# Minibinder design against a teleost acyl-CoA thioester hydrolase domain protein

The target was an acyl-CoA thioester hydrolase/bile acid-CoA amino acid N-acetyltransferase domain-containing protein from Teleostei.

Target sequence: MMSGTIPCPMLTVRPCRGLVDEKFQVVVKNLPPGLKVTLHSLHQSEDNDFWEAFGHYVSDTKGTVSVAEDVSVGGSYQGTEPMGLLWSMKPVPGSRTGLRLQKVDVHTPMVVRISVYGGHVSQGFRKMAALAFADVERWYMVPGVRRVDIRESDVKGTLFIPPGD

Starting minibinder: MAKLPIRIKVFDENGKLLREVEITVEVPKLPKRFLLQAEVLHKGKKYFEEVFQDPNGERRNFFFQ

Folding the sequences together gives this model.
Amino acid sequence: MMSGTIPCPMLTVRPCRGLVDEKFQVVVKNLPPGLKVTLHSLHQSEDNDFWEAFGHYVSDTKGTVSVAEDVSVGGSYQGTEPMGLLWSMKPVPGSRTGLRLQKVDVHTPMVVRISVYGGHVSQGFRKMAALAFADVERWYMVPGVRRVDIRESDVKGTLFIPPGD
Amino acid sequence: MAKLPIRIKVFDENGKLLREVEITVEVPKLPKRFLLQAEVLHKGKKYFEEVFQDPNGERRNFFFQ
């Protein structure tokens, strides 16, 4: 038994604000070593549908989980997937069929809540208390992003080009 | 001006490939990095797809179910 005050689990996302395609780091610290945990992401779309992803991890000997470096052993993604919490999202159970996540208003961010839960769980996140959480913003438009509108054949869209090229 | 070809893969809700379409975008300079949001018409239905290019030039055709 480790002595002294036991620090609370801490979840950090870096960057906590970034472009929608920018890779990020999700780290949880101050877990008991060897603890089974679930990392969970939740997003509410503009159409008010909820989207989620999750991965199953075991904290290391220092009580740490790093999504970018550690192996997820189950969930909506498996293996070492730095972006699994964002790129494996699916509608929550009970959602209507045929959904496609679309962000029409590109001048507001996608807001995603990243949470960590005890145990390897796959459902019922709404009824569970997270050990820790953080919100992350994913932006299509930041200063310096160039926008090119496309209308060609069967395709309509927008090309976003980040600054720094 | 430079011409940027972008191949867009269209997937159904199960991740099955339905179609591929290529567009060409005129840009002042070829970017190392971009994101395309595209709405593609296929057999009378509209599909929303995203194509990312990272700084290494690798592309990902991403969709959410």

All structures and effects on binding described here were computed, and none was tested experimentally.

## Round 1: Phe52 to Leu

The Phe52 to Leu variant, modelled with the target, seemingly bound no differently from the starting design and was not kept. On the binder's fourth strand, Leu rested against the target's Asp21 as Phe had, suggesting that this contact needed no aromatic ring. Binder Gln37 lost its hydrogen bond to target Tyr140 at no apparent cost.

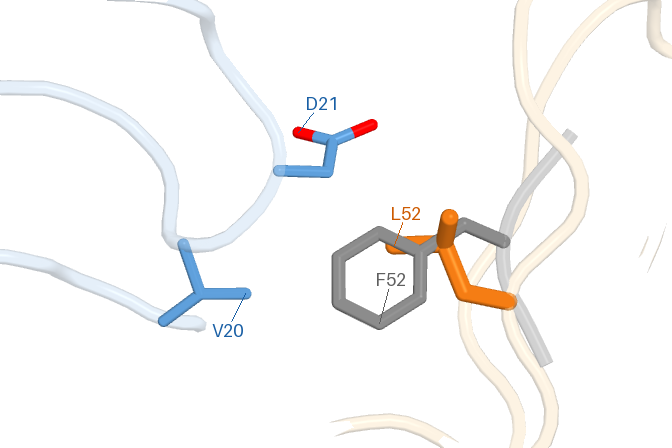
Phe52 to Leu beside target Val20 and Asp21, with the old side chain gray, the new one orange and target residues blue. Dashes in these pictures mark polar contacts in a single prediction; the text goes by what most predictions agree on, which may be fewer bonds.

## Round 2: Arg33 to Gln and Phe62 to His

Arg33 to Gln with Phe62 to His was predicted to be detrimental to binding, and both were dropped. Both positions lay in binder loops. Gln33 still touched the target's Pro162 but, being uncharged, could not maintain Arg's salt bridge with Asp21. The more polar His62 left the target's Trp87, which binder Phe63 contacted instead. Either loss could have been responsible.

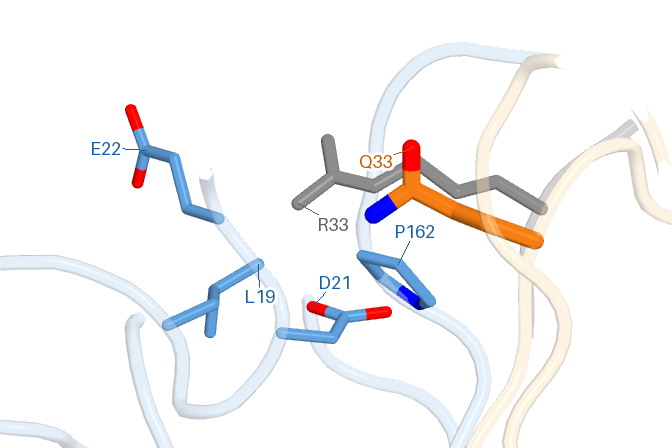
Arg33 to Gln with target Leu19, Asp21, Glu22 and Pro162.

## Round 3: Phe52 to Met

The Phe52 to Met change was neutral for predicted binding, so Phe stayed. The flexible Met side chain kept the contact with target Asp21 and also reached Trp87, but that extra reach brought no evident benefit.

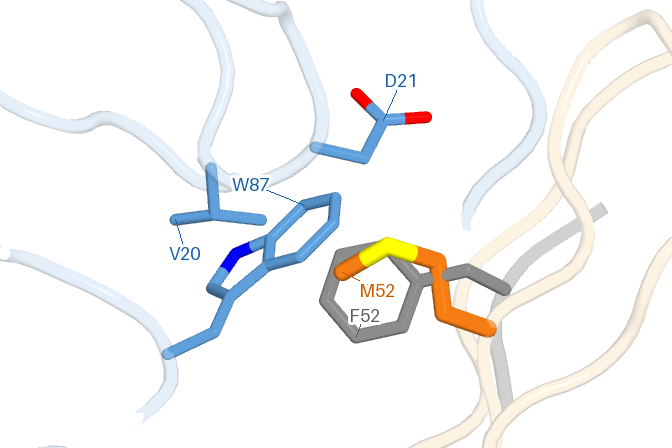
Phe52 to Met with target Val20, Asp21 and Trp87.

## Round 4: Pro28 to Gly and Glu39 to Asn

Pro28 to Gly with Glu39 to Asn was flagged as probably leaving predicted affinity unchanged, and neither was retained. In its binder loop, Pro28 had only grazed target Arg146, so Gly had little contact to lose. Position 39, on the third strand, hydrogen-bonded to target Lys156 backbone to backbone, which Asn could also do.

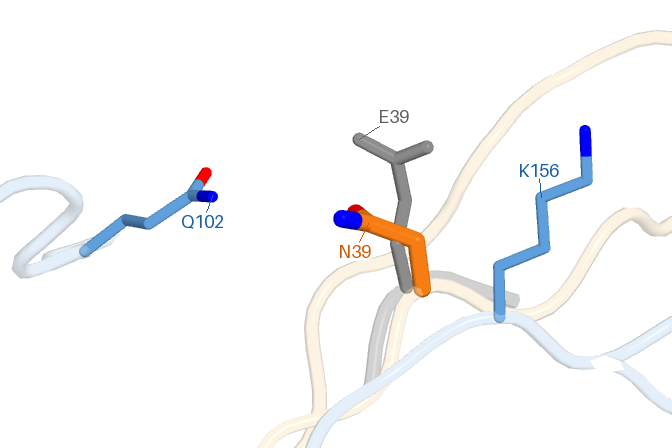
Glu39 to Asn with target Gln102 and Lys156.

## Round 5: Glu50 to Asp

Glu50 to Asp gave a likely poorer binder in the model and was discarded. On the fourth strand, Glu had both hydrogen-bonded to the target's Tyr140 and lain against it. Asp, one methylene shorter, kept the bond but lost the packing, while binder Phe64 lost touch with target Trp51. Side-chain length therefore seemed to matter even with the charge preserved.

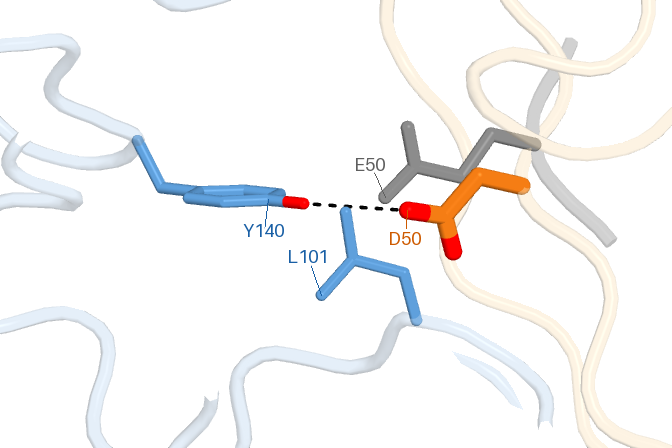
Glu50 to Asp with target Leu101 and Tyr140.

## Round 6: Lys29 to Ala and Phe64 to Tyr

After Lys29 to Ala and Phe64 to Tyr, predicted binding was tentatively unchanged, and the starting design stayed in place. Ala29 gave up only a marginal loop contact with target Asp165. Near the binder's C-terminus, Tyr64 lay against target Trp51 and Leu101 just as Phe had, apparently accommodating its added hydroxyl.

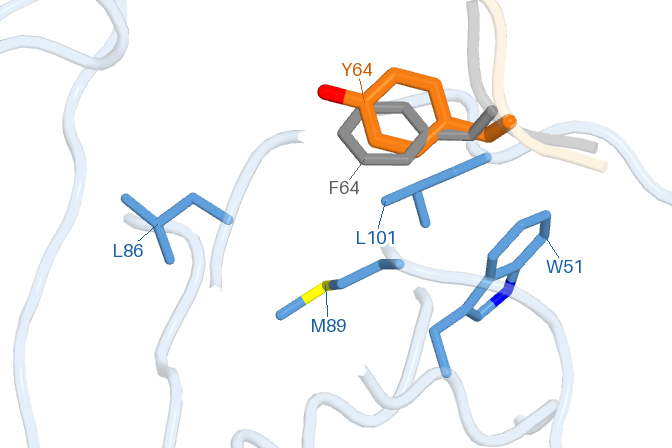
Phe64 to Tyr with target Trp51, Leu86, Met89 and Leu101.

## Round 7: Leu35 to Phe and Phe64 to Tyr

The variant with Leu35 to Phe and Phe64 to Tyr was seemingly a stronger binder when modelled, and became the best design so far. On the third strand, Leu35 had sat among the target's Val20, Tyr140 and Phe160. Phe kept those contacts and the backbone pairing with Phe160, and extended to Leu19, Asp21 and Pro162.

Tyr64 this time left target Trp51 and Leu101 and only brushed Lys90. Fuller occupation of the largely hydrophobic pocket by Phe35 was the likelier explanation, although that mutation was never tested alone.

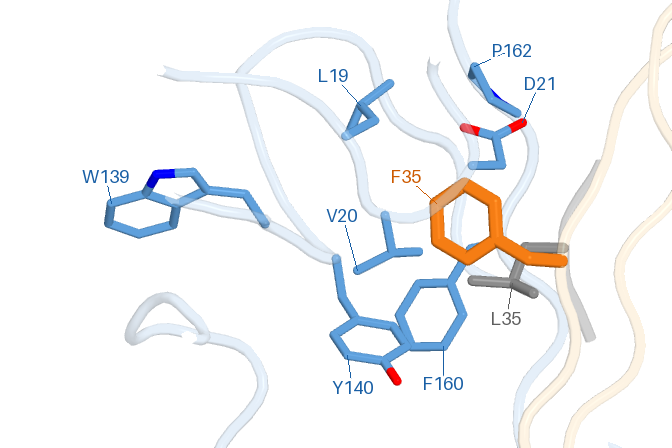
Leu35 to Phe among target Leu19, Val20, Asp21, Tyr140, Phe160 and Pro162.

## Round 8: Phe35 to Glu and Glu39 to Tyr

Phe35 to Glu with Glu39 to Tyr was computed to be detrimental relative to the best design so far, and was set aside. Glu35 gained a hydrogen bond to target Tyr140 but no longer packed against Leu19, Asp21, Phe160 or Pro162. Tyr39 kept its backbone pairing and added a hydrogen bond to target Gln102. The new bonds probably could not repay replacing a ring with a charge in a greasy pocket, though Tyr39 may have contributed to the loss.

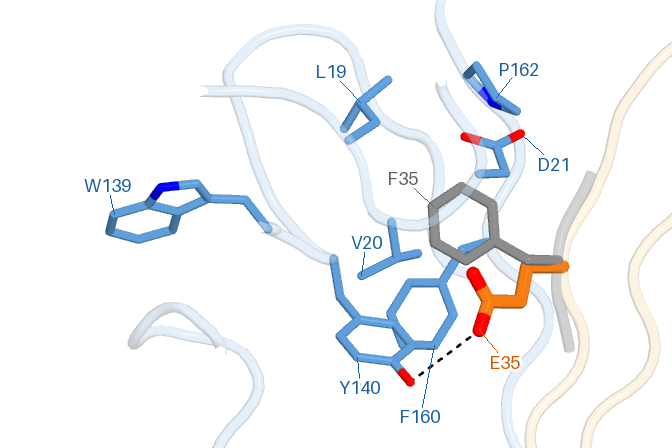
Phe35 to Glu among target Leu19, Val20, Asp21, Tyr140, Phe160 and Pro162.

## Round 9: Arg7 to Leu and Phe62 to Met

Changing Arg7 to Leu and Phe62 to Met helped predicted binding, and both were carried forward. Position 7, on the first strand, had no lasting target contact before or after. Phe62 had by now been touching target Trp87, Leu101 and Met110, whereas Met retained only Trp87. The contacts did not explain the gain, and neither mutation could be credited separately.

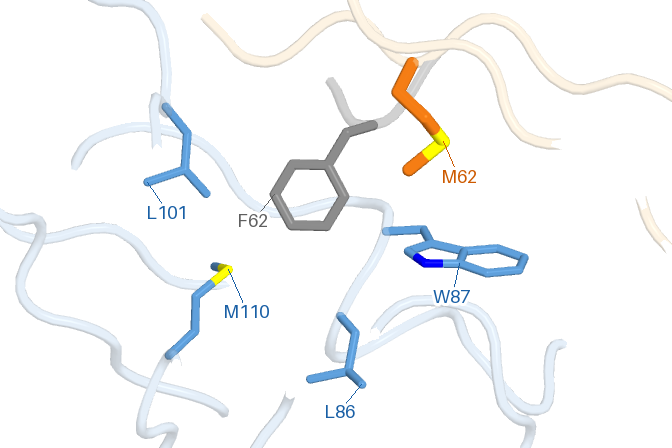
Phe62 to Met with target Leu86, Trp87, Leu101 and Met110.

## Round 10: Lys29 to Arg and Leu36 to Gly

Lys29 to Arg with Leu36 to Gly was flagged for a possible loss of predicted affinity and was not kept. Arg29, like Lys, merely skimmed target Asp165. On the third strand, Gly36 removed the side chain that had covered target Leu159. Binder Val21, Val25 and Gln37 also lost packing against target Val155, Leu159 and Phe160, respectively. Gly is a poor strand former and leaves a cavity, making it the more plausible cause.

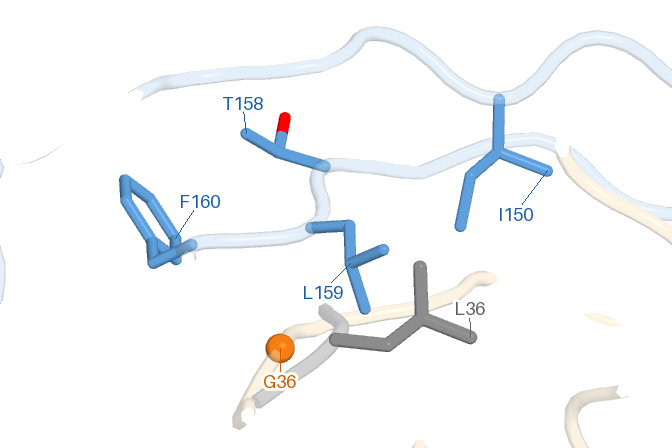
Leu36 to Gly with target Ile150, Thr158, Leu159 and Phe160.

## Round 11: Val25 to Ile and Tyr64 to Phe

Val25 to Ile with Tyr64 to Phe was predicted to be on par with the best design so far, which stood. On the second strand, the slightly larger Ile25 met the same target residues as Val, Ile150 and Leu159. Tyr64 had returned to target Trp51 and Leu101, and Phe moved to Arg100 instead. This end of the binder seemed able to settle in several places.

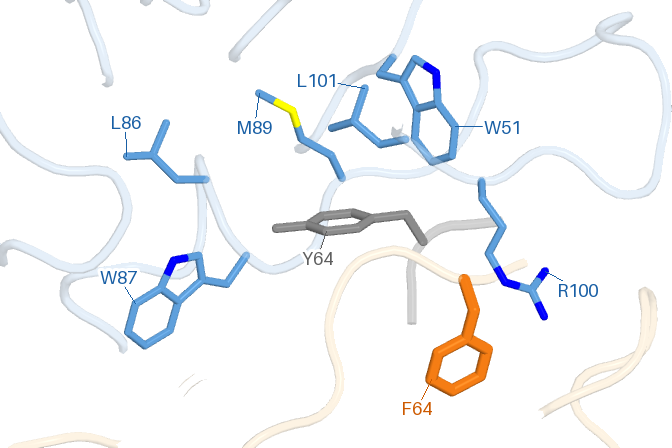
Tyr64 to Phe with target Trp51, Trp87, Arg100 and Leu101.

## Round 12: Lys32 to Met and Tyr64 to Trp

With Lys32 to Met and Tyr64 to Trp, modelled binding appeared unchanged, and neither was adopted. In the loop, Met32 traded a backbone hydrogen bond to target Asp165 for packing against it. The larger Trp64 added target Leu86, Trp87 and Met89 to Trp51 and Leu101. Broader contact at the tail did not translate into a predicted gain.

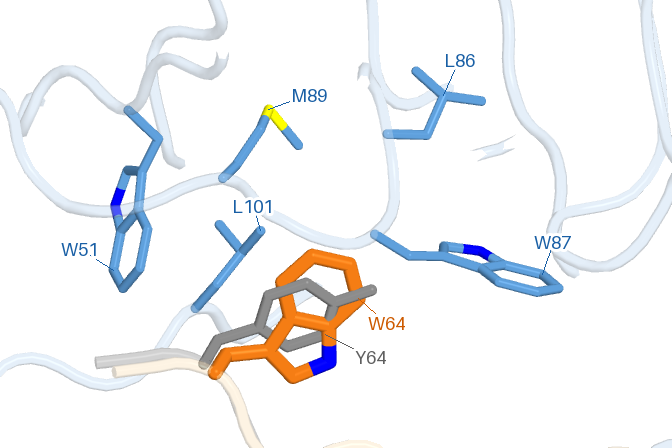
Tyr64 to Trp with target Trp51, Leu86, Trp87, Met89 and Leu101.

## Round 13: Arg33 to Val and Phe48 to Leu

The variant with Arg33 to Val and Phe48 to Leu was seemingly a much weaker binder in the model, and was abandoned. Val33 kept contact with target Pro162 and Asp165 but lost Arg's salt bridges to Asp21 and Glu22. Binder Phe35 also drew away from target Leu19 and Asp21.

On the fourth strand, Leu48 lost Phe's packing against target Leu101 and Gln102, and its backbone hydrogen bond shifted from Arg100 to Gln102. With separate regions disturbed, the loss could not be apportioned.

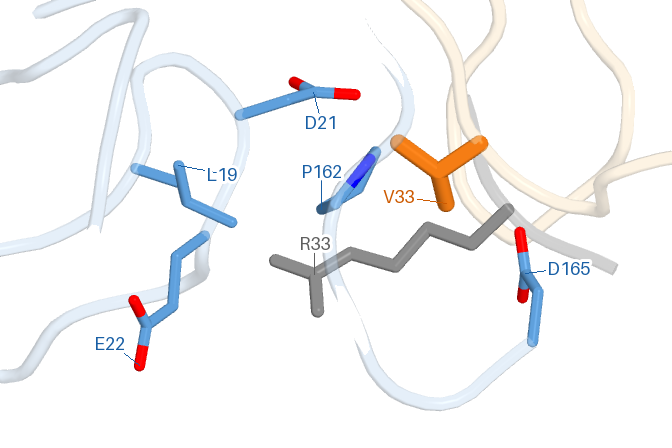
Arg33 to Val with target Leu19, Asp21, Glu22, Pro162 and Asp165.

## Round 14: Arg33 to Asp

Arg33 to Asp was predicted to be strongly detrimental to binding, so Arg stayed. Asp still touched target Pro162, but lost the salt bridges and the backbone bond to Asp165, and placed a negative charge near Asp21. This single mutation isolated the position's importance. Together with the Gln and Val variants, it suggested that this acidic patch favored a long, positive side chain.

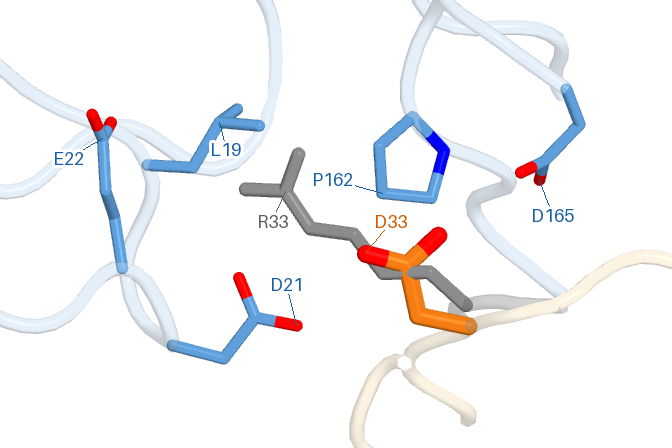
Arg33 to Asp with target Leu19, Asp21, Glu22, Pro162 and Asp165.

## Round 15: Phe52 to Ile

The Phe52 to Ile change helped predicted binding and became part of the best design so far. Phe had been touching target Val20, Asp21 and Trp87, while Ile touched only Trp87. Binder Met62 now reached target Val20, Phe63 reached Trp87, and Tyr64 hydrogen-bonded to Glu81.

The compact, β-branched Ile may have suited the strand and let the tail settle. Leu and Met, which lack that branching, had been neutral, although they were tried in the starting design.

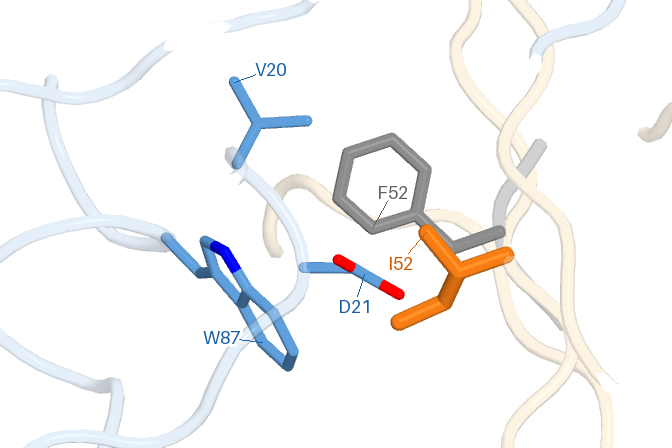
Phe52 to Ile with target Val20, Asp21 and Trp87.

## Round 16: Glu39 to Val and Gln65 to Asn

Glu39 to Val with Gln65 to Asn raised a flag for possibly lower predicted affinity, and both were dropped. Val39 kept the backbone pairing with target Lys156 but lost the salt bridge Glu was now making with it. The terminal residue made only glancing contacts as either Gln or Asn, though binder Met62 and Phe63 lost their new partners. The salt bridge may have mattered, but Asn39 had been tolerated in an earlier design that lacked it, and the cause remained uncertain.

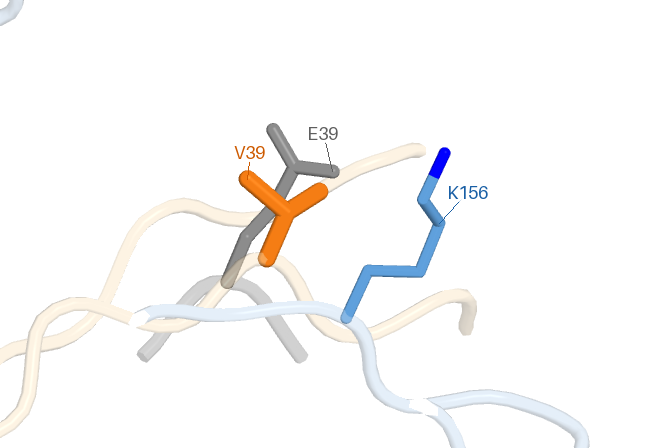
Glu39 to Val beside target Lys156.

## Round 17: Phe48 to Glu

Phe48 to Glu gave a binder predicted to be poorer than the best design so far, and Phe was retained. Glu kept the backbone bond to target Arg100 and lay against Arg100 and Gln102, but formed no salt bridge. Binder Thr24 and Tyr64 lost hydrogen bonds to target Glu152 and Glu81, respectively. As the Leu variant also hinted, a flat aromatic ring may have fitted this surface better.

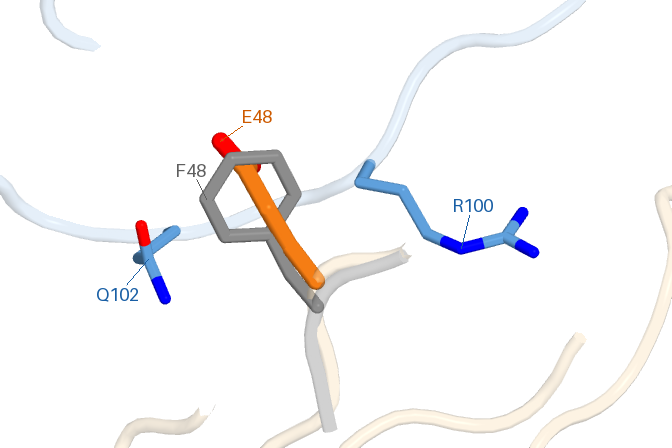
Phe48 to Glu with target Arg100 and Gln102.

## Round 18: Phe34 to Tyr

Predicted binding after Phe34 to Tyr was tentatively reduced, and the mutation was not kept. On the third strand, both rings lay against target Leu159, and the hydroxyl found no hydrogen-bond partner on the target. Farther away, binder Tyr64 lost packing against target Glu81 and Gly84. An unsatisfied polar group beside a hydrophobic surface might have been costly, but the local contacts gave no clear explanation.

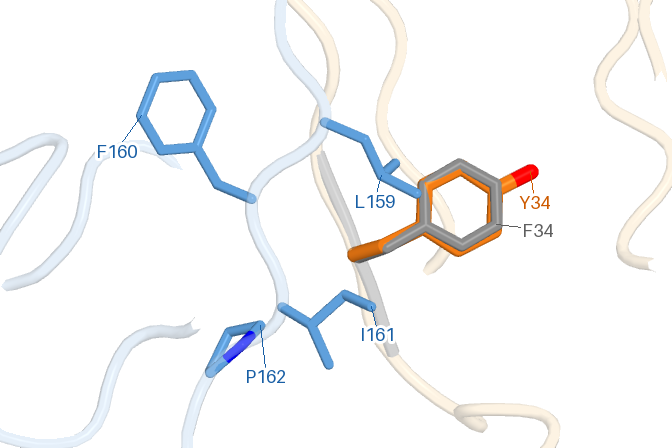
Phe34 to Tyr with target Leu159, Phe160, Ile161 and Pro162.

## Round 19: Glu49 to Arg and Arg60 to Gln

The variant with Glu49 to Arg and Arg60 to Gln was seemingly a far weaker binder when modelled, and was discarded. Glu49, on the fourth strand, had formed a salt bridge with target Arg100, and Arg60, on the fifth, had lain against Trp87. Neither replacement stayed in contact with the target.

Binder Phe11 and Phe48 also lost their backbone bonds to Arg100, which paired with binder Glu39 instead. Charge reversal plausibly disrupted this site, though the effect of Gln60 could not be separated.

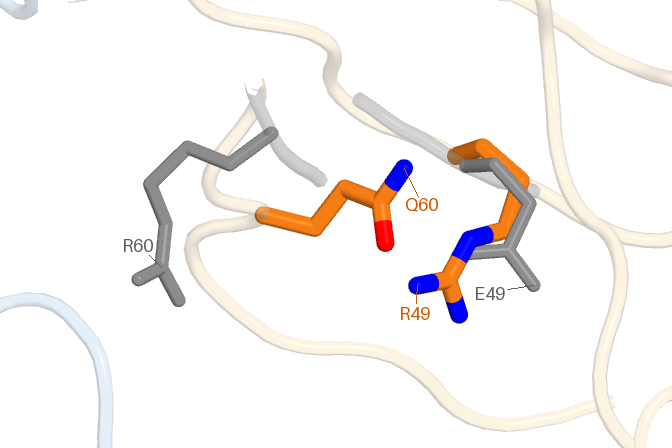
Glu49 to Arg and Arg60 to Gln, with the old binder laid onto the new pose and no target residue close enough to draw.

## The final design

The best design overall came from round 15 and carried Arg7 to Leu, Leu35 to Phe, Phe52 to Ile, Phe62 to Met and Phe64 to Tyr. It was predicted to bind far better than the starting design, with a confidently modelled interface.

Final sequence: MAKLPILIKVFDENGKLLREVEITVEVPKLPKRFFLQAEVLHKGKKYFEEVIQDPNGERRNMFYQ

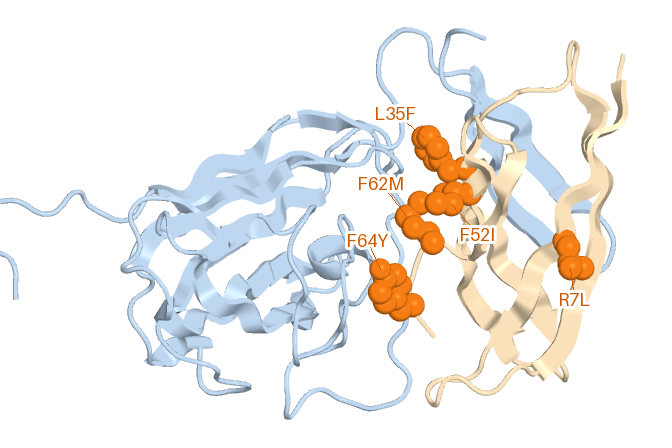
The whole final complex, with the target pale blue, the binder pale orange and side chains that differ from the start as orange spheres.

## What the target wants from a binder

The predictions favored a binder strand, positions 35 to 41, paired by backbone hydrogen bonds with target Asp154, Lys156, Thr158 and Phe160. Hydrophobic binder residues Val21, Ile23, Val25, Phe34, Leu36 and Val40 covered the patch around target Ile150, Val155 and Leu159. At position 35, the models favored Phe in the pocket bounded by target Val20, Tyr140 and Phe160.

Around that core, they favored Arg33 facing target Asp21 and Glu22, Glu49 facing Arg100, Phe48 against Gln102, and the full length of Glu50 against Tyr140. Near target Trp87, they favored Ile52, accompanied in the final design by Arg60, Met62 and Phe63. Position 64 tolerated Phe, Tyr or Trp, and extra contacts there did not reliably help.

The predictions argued most directly against Asp at binder positions 33 or 50, Glu at 48 and Tyr at 34. Less certainly, because they came in paired mutations, they also disfavored uncharged residues at 33, Glu at 35, Gly at 36, and Arg at 49 with Gln at 60.